Replacements in a minibinder against a Fulvivirga DjlA domain protein

Target, the co-chaperone DjlA N-terminal domain-containing protein from Fulvivirga (possibly a single domain of it): MALSHEEKLSHLLDLMNLAKADEQISKIETIYILKVAERLGIDQLELARLEALGIEKRSIPKAEHHIIPLFHRSLILMGIDTRINDEEIGFCKNLGLQMGLNLYAINDIIQLALNGYEFMDPQQINDIFKKYYN

Starting minibinder, 75 residues: DKEKERYEKLKKIMKRLIDLLEKMESSGSGESKRNLRRLKYFVRKIENGEEIDEEEYEEILDVIADVLEALFALQ

The predicted pose of the binder on its target:
Amino acid sequence: MALSHEEKLSHLLDLMNLAKADEQISKIETIYILKVAERLGIDQLELARLEALGIEKRSIPKAEHHIIPLFHRSLILMGIDTRINDEEIGFCKNLGLQMGLNLYAINDIIQLALNGYEFMDPQQINDIFKKYYN
Amino acid sequence: DKEKERYEKLKKIMKRLIDLLEKMESSGSGESKRNLRRLKYFVRKIENGEEIDEEEYEEILDVIADVLEALFALQ
């Protein structure tokens, strides 16, 4: 909602790269990324251009409350296909760390996702980060 | 077989999304209610062993993606 255009493009590129971490992107992953793009106001032509050319400089929001939803989408994408693999796990952890999220919270969330909790609601996600605020 | 495995995974996802939609009080919106009906329809169809054609397969993927984005768009 408060993301700049460049932050939106950076997020979509991160999702595309996550989906392609080891294998060809699946149909459900493609459709999900298209829905995210539509929500962000990025049309399919611009998305195709983003995939082909990338971006020169990644733009990440500064506020944690803008970062957590972006990380949440990466968790959803990781869990939407059949198999969570080590490449996806590593990519997802790195995304969270690069955006400045707490490593221990990231690890807790990923462990829950691996134990069948891949579609946590926003409150569950926020509660995990809250554990590490002080 | 492979097709059975595919639809078992999709069924599991849709059941999880139904639980999430029913848990969130904002599920009283018209869009939310329509998505609940769509999810429940396809879950029942799969559980009954009814055939899913290609158009229906595409709709299943579409409703899953729509609901995933809608549930988390307001974060």

The site on the target was mostly helical. It included the nonpolar Ile28, Ile31, Tyr32, Ile76 and Ile80, the basic Lys27, Lys35, Arg39 and Arg73, and a loop running from Tyr117 to Asp121. Helix 3 of the binder lay against the target's helices, while helix 1 met the loop around Phe119. All structures and effects on binding described here came from a prediction model and are presumably reasonable estimates, but none was measured. Each variant was compared with the parent sequence, meaning the best design up to that point, and every replacement was in the binder.

1. With A73D, the variant was expected to be a stronger binder than the starting design. Ala73, in the loop after helix 3, had simply rested against the target's Arg39, whereas Asp73 formed a salt bridge with it. A carboxylate suits this basic edge of the site, and the new charge pair probably explained the gain. The binder's Met24 also came into contact with the target's Asp121. A73D was carried forward.

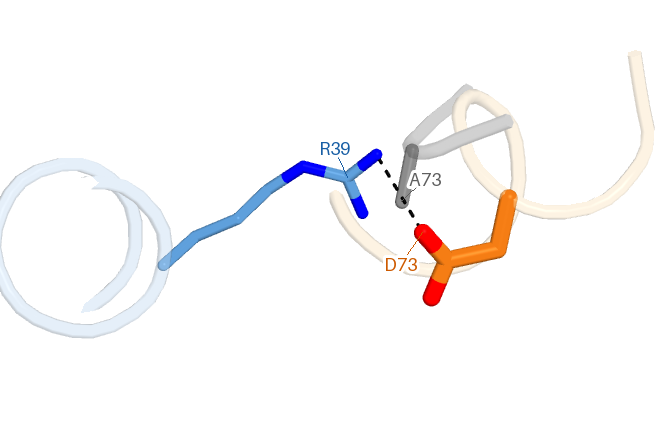
A73D beside the target's Arg39, with the earlier binder laid onto the new pose; the old side chain is gray, the new one orange and target residues blue. In every panel, a dashed line is a polar contact in that particular model; the description keeps to bonds found in a majority of the models.

2. D19R was expected to give a stronger binder. Neither Asp19 nor Arg19, in helix 1, held a consistent contact with the target in this comparison. Elsewhere, the binder's Ile13, Leu17 and Tyr57 gained contacts with the target's Thr82, Phe119 and Lys27, respectively, while Glu54 lost its salt bridge to that lysine. The charge reversal may have suited the acidic loop facing helix 1, but no direct contact accounted for the result. D19R joined the parent sequence.

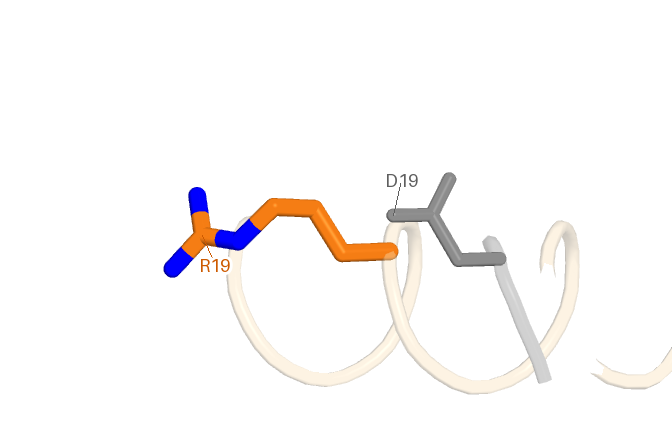
D19R, with no target residue close enough to be drawn.

3. The M24R variant was expected to be a much weaker binder. Met24, in helix 1, had lain against the target's Asp121, and Arg24 formed a salt bridge with it. However, the binder's Leu17 and Leu20 both left the target's Phe119, and Ile13 left Thr82. The charge pair seemed to come at the cost of seating helix 1 less well on the loop. Met24 was retained.

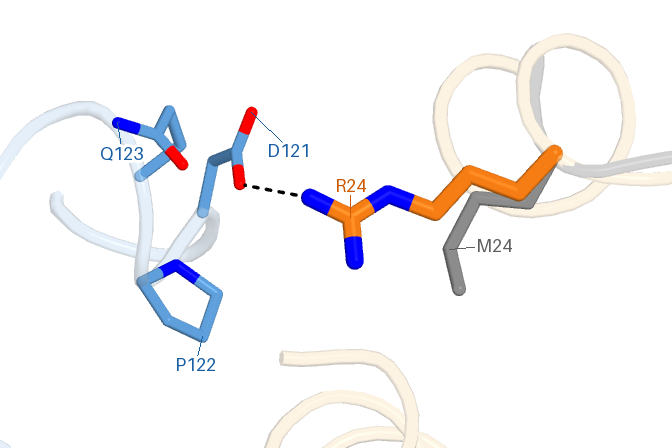
M24R with the target's Asp121, Pro122 and Gln123, the earlier binder laid onto the new pose.

4. For E69I, the expectation was a weaker binder. Glu69, in helix 3, had formed salt bridges with the target's Arg39 and Arg73, a hydrogen bond to Tyr32 and a backbone hydrogen bond with Arg39, while also lying against Lys35 and Val36. Ile69 still touched Tyr32, Lys35, Val36 and Arg39, but made none of the polar interactions. Leaving the target's arginines without this acidic partner was the likely cost, and the parent sequence stayed as it was.

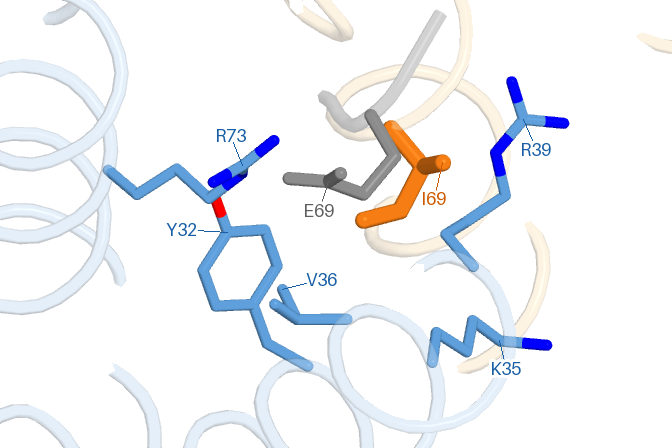
E69I among the target's Tyr32, Lys35, Val36, Arg39 and Arg73.

5. V63L produced a variant expected to be a stronger binder. Position 63, in helix 3, had no persistent contact with the target as either valine or leucine, so the contacts offered no explanation. Leucine favors a helix more than the β-branched valine does, and it may have steadied helix 3 or fitted better within the binder. V63L was kept alongside A73D and D19R.

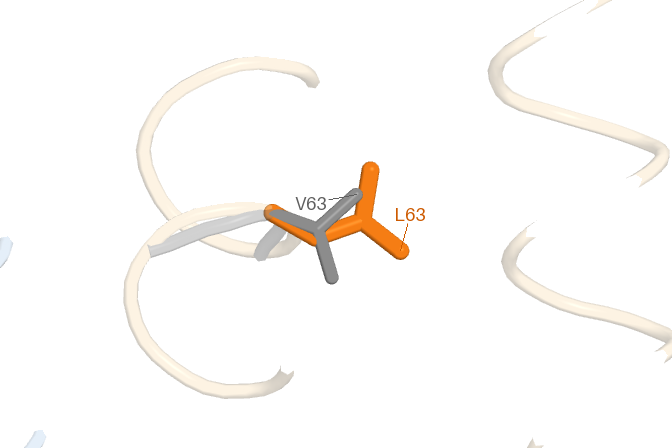
V63L, with no target residue near enough to be shown.

6. A much weaker binder was expected from E69M. Methionine kept the helix 3 glutamate's contacts with the target's Tyr32, Lys35, Val36 and Arg39, but lost the salt bridges and hydrogen bonds. The binder's Asp73 picked up a salt bridge to the target's Arg73, which apparently did not compensate, and helix 1 lost some of its hold on the loop. A long, flexible side chain seemed insufficient without the charge, and Glu69 stayed.

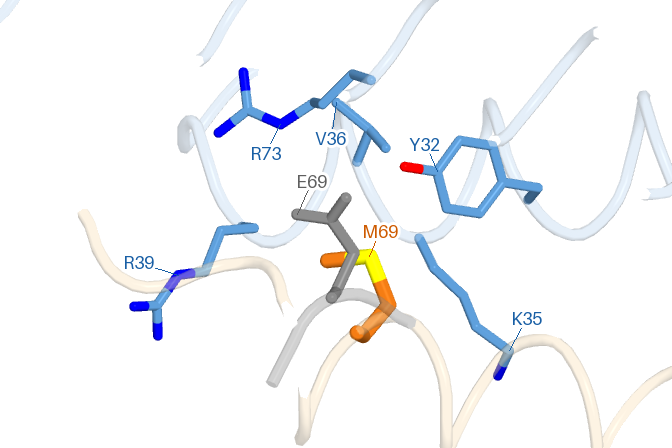
E69M with the target's Tyr32, Lys35, Val36, Arg39 and Arg73.

7. With A65Y, the design was expected to be a far weaker binder. Ala65, in helix 3, had fitted closely against the target's Ile31, Tyr32 and Lys35. The variant could not be placed reliably on the target, so its contacts were unknown. Most likely a space suited to a methyl group could not take a phenol ring without pushing the helices apart. The replacement was dropped.

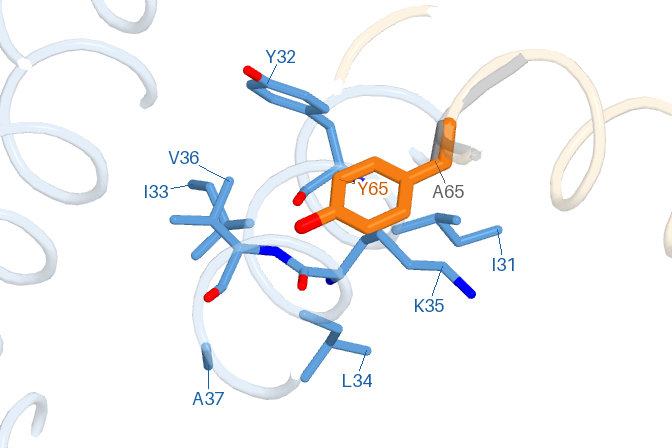
A65Y laid onto the earlier design's pose, beside the target's residues Ile31 through Ala37.

8. E69I, now made in the parent sequence carrying V63L, was expected to be a much weaker binder. As before, isoleucine touched the target's Tyr32, Lys35, Val36 and Arg39 but gave up the glutamate's polar interactions. The binder's Gln75 gained a hydrogen bond to the target's His72, while Arg16 lost its hydrogen bond to the backbone of the target's Tyr117. The same direction in both backgrounds supported a need for the carboxylate, and Glu69 was retained.

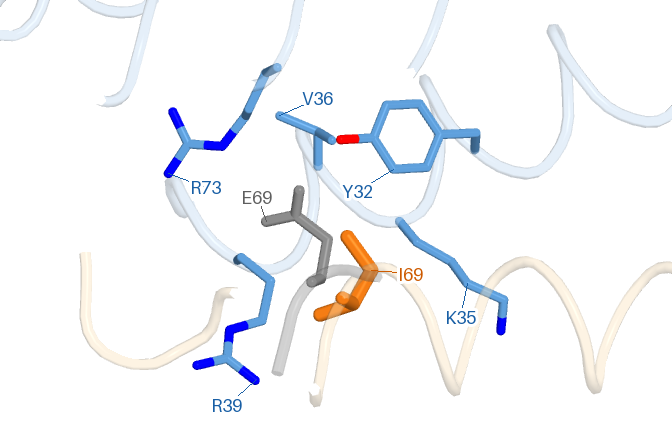
E69I in the V63L background, with the target's Tyr32, Lys35, Val36, Arg39 and Arg73.

9. The L17H variant was expected to be a considerably weaker binder. Leu17, in helix 1, had rested on the target's Phe119, and His17 did too. Around it, though, the binder's Ile13 lost Phe119, Leu20 lost the target's Met120, and Arg16 moved its hydrogen bond from the backbone of the target's Tyr117 to that of Gly79. A flat, polar imidazole probably fitted this nonpolar cluster poorly and shifted the helix. Leu17 remained.

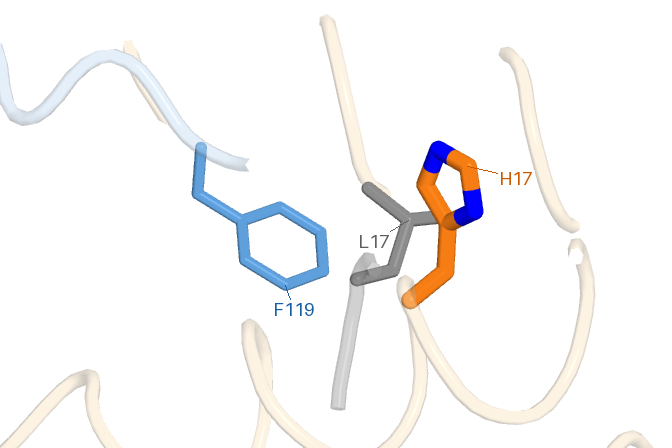
L17H next to the target's Phe119.

10. E69V was expected to make a much weaker binder. Valine touched the target's Tyr32, Lys35 and Arg39 but, unlike glutamate, did not reach Val36 or Arg73, and it formed no salt bridge or hydrogen bond. The missing carboxylate was again the likeliest cause, and the parent sequence was unchanged.

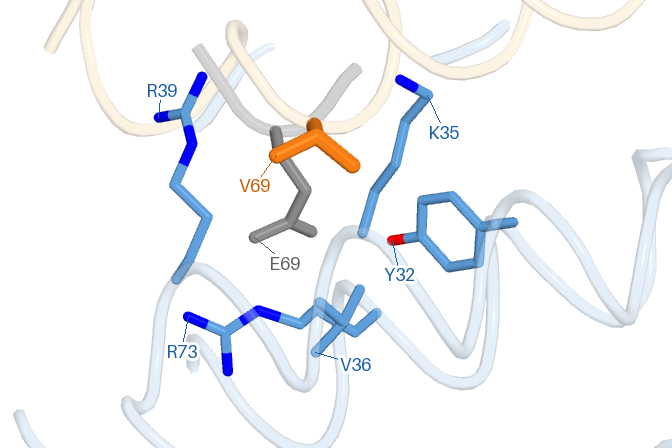
E69V with the target's Tyr32, Lys35, Val36, Arg39 and Arg73.

11. With E69A, a weaker binder was expected. Alanine kept only the contacts with the target's Tyr32 and Lys35, losing the arginines altogether. The penalty was smaller than for methionine, isoleucine or valine in the same parent sequence, which the contacts did not explain. It did suggest that nonpolar bulk was no substitute for charge here. E69A was not kept.

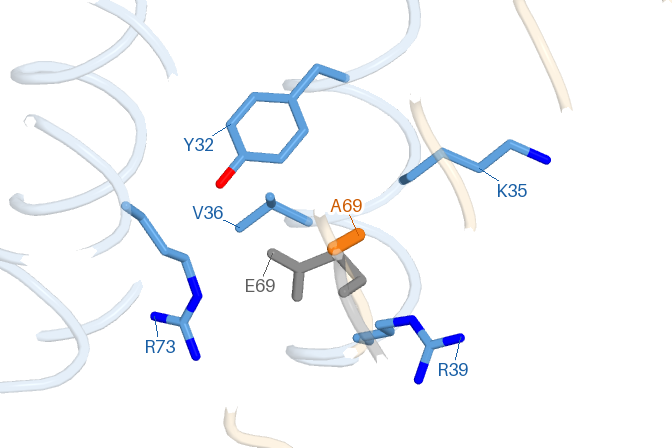
E69A with the target's Tyr32, Lys35, Val36, Arg39 and Arg73.

12. The variant carrying E69L was expected to be a far weaker binder. Leucine lay against the target's Tyr32, Lys35 and Val36, but touched neither of the arginines that glutamate had paired with. The binder's Phe72 gained contacts with the target's Phe119, Asp121 and Pro122, while its Arg16 and Leu17 left Phe119. Losing the salt bridges may have let the pose shift, and Glu69 stayed in place.

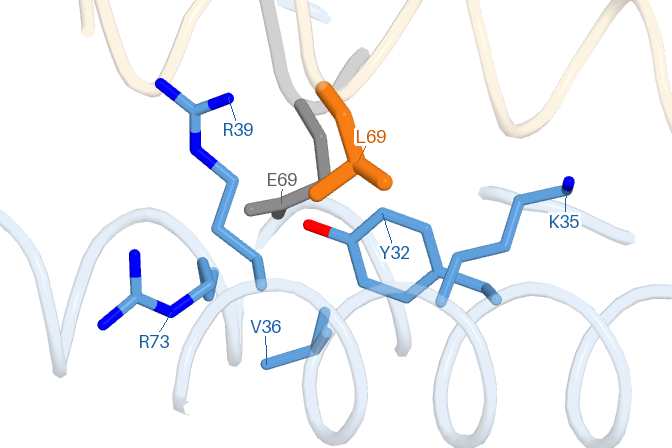
E69L with the target's Tyr32, Lys35, Val36, Arg39 and Arg73.

13. For Y57F, the expectation was a much weaker binder. Tyr57, in helix 3, had lain against the target's Lys27, whereas Phe57 only grazed it. In helix 1, the binder's Lys12 and Ile13 lost the target's Thr82, and Arg16 exchanged its bond to the Tyr117 backbone for a salt bridge with Glu118. The hydroxyl may have suited the polar surroundings of the lysine, but no hydrogen bond from it was seen, so the size of the effect was not well explained. Tyr57 was retained.

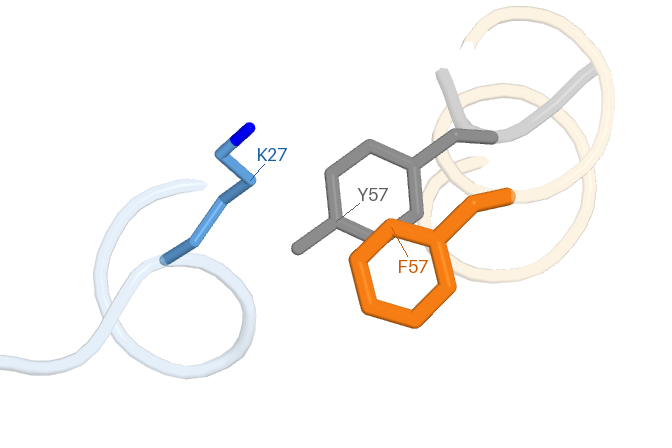
Y57F beside the target's Lys27.

14. L68V was expected to yield a weaker binder. Leu68, in helix 3, had reached into a hydrophobic patch formed by the target's Tyr32, Ile76, Ile80 and Phe119. The shorter valine touched only Tyr32 and Ile76, presumably leaving the patch underfilled. The binder's Ile13 also moved from the target's Thr82 and Phe119 to Tyr117 and Met120. Leu68 stayed.

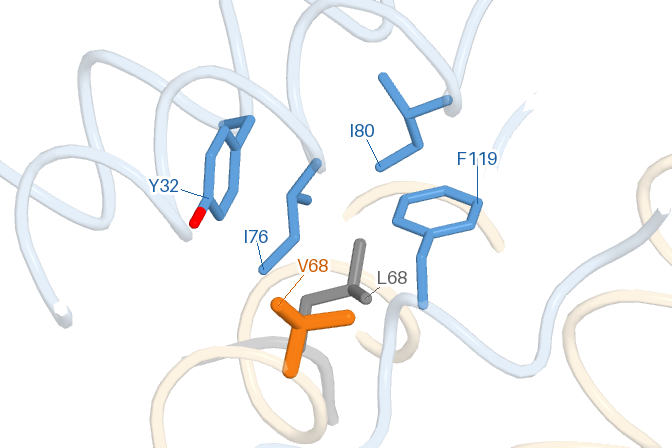
L68V with the target's Tyr32, Ile76, Ile80 and Phe119.

15. A much weaker binder was expected with L20Q. Leu20, in helix 1, had covered the target's Phe119, Met120 and Asp121, but glutamine kept only the contact with Asp121. The binder's Lys12 and Ile13 also lost the target's Thr82, and Arg16 lost its backbone partner at Tyr117. A polar amide was probably a poor match for the hydrophobic part of this loop, and the replacement was dropped.

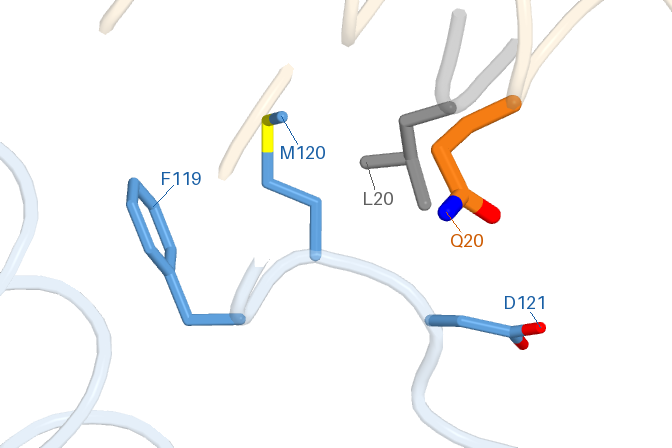
L20Q with the target's Phe119, Met120 and Asp121.

16. The E58I variant was expected to be a far weaker binder. Glu58, in helix 3, had formed a salt bridge with the target's Lys27, which isoleucine scarcely reached. Helix 1 contacts with the target's Thr82, Tyr117 and Phe119 were also reduced. As at position 69, removing an acid that faced a basic residue was the likely cause. Glu58 was retained.

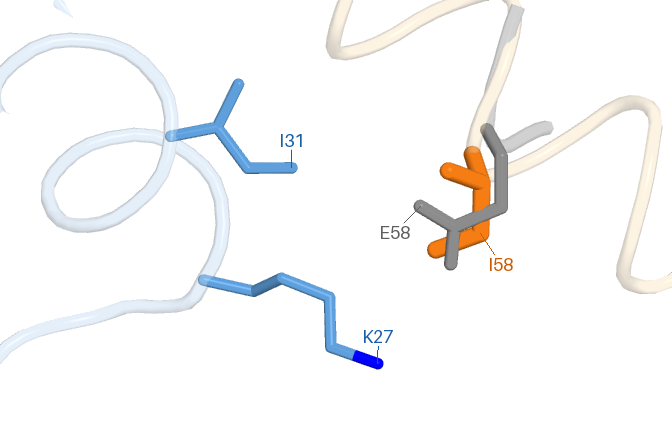
E58I with the target's Lys27 and Ile31.

17. With D62E, the variant was expected to be about as strong a binder as the parent sequence. Both aspartate and glutamate at this helix 3 position formed a salt bridge with the target's Lys35, whose flexible side chain could presumably accommodate either length. New contacts from the binder's Lys9 to the target's Asp81, and from Gln75 to Pro122, brought no clear benefit. Asp62 stayed.

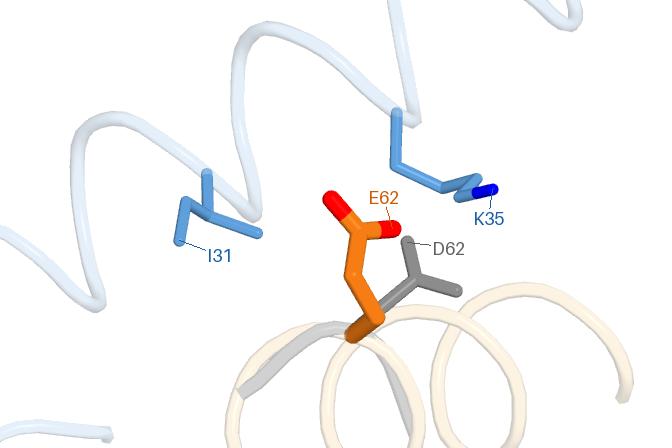
D62E with the target's Ile31 and Lys35.

The best design overall was A73D+D19R+V63L, which had a confidently modelled interface and was expected to be a much stronger binder than the starting design. In its model, Arg19 formed a salt bridge with the target's Glu118, a possible benefit that had not been evident when D19R was introduced.

Final sequence: DKEKERYEKLKKIMKRLIRLLEKMESSGSGESKRNLRRLKYFVRKIENGEEIDEEEYEEILDLIADVLEALFDLQ

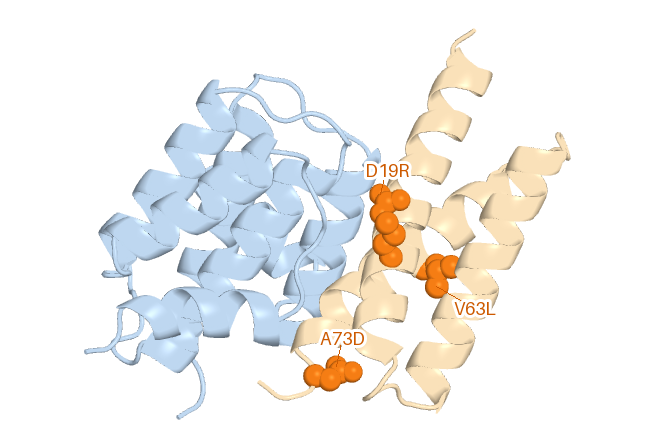
The whole final complex, with the target pale blue, the binder pale orange and the side chains that differ from the start as orange spheres.

For this target, the predictions favored a binder with acids along helix 3 facing the basic residues: Glu58 for the target's Lys27, aspartate or glutamate at 62 for Lys35, Glu69 for Arg39 and Arg73, and Asp73 for Arg39. On the same helix they favored the small Ala65 against the target's Ile31 and Tyr32, Leu68 to fill the hydrophobic patch, and tyrosine over phenylalanine at 57. On helix 1 they favored Leu17 and Leu20 around the target's Phe119, with Met24 beside Asp121. Arg19 and Leu63 also helped, for less certain reasons.

The predictions went against nonpolar side chains at binder positions 58 and 69, a bulky ring at 65, a shorter side chain at 68 and polar residues at 17 and 20. They also disfavored arginine at 24, where a new salt bridge came with a loss of hydrophobic contact around the target's Phe119.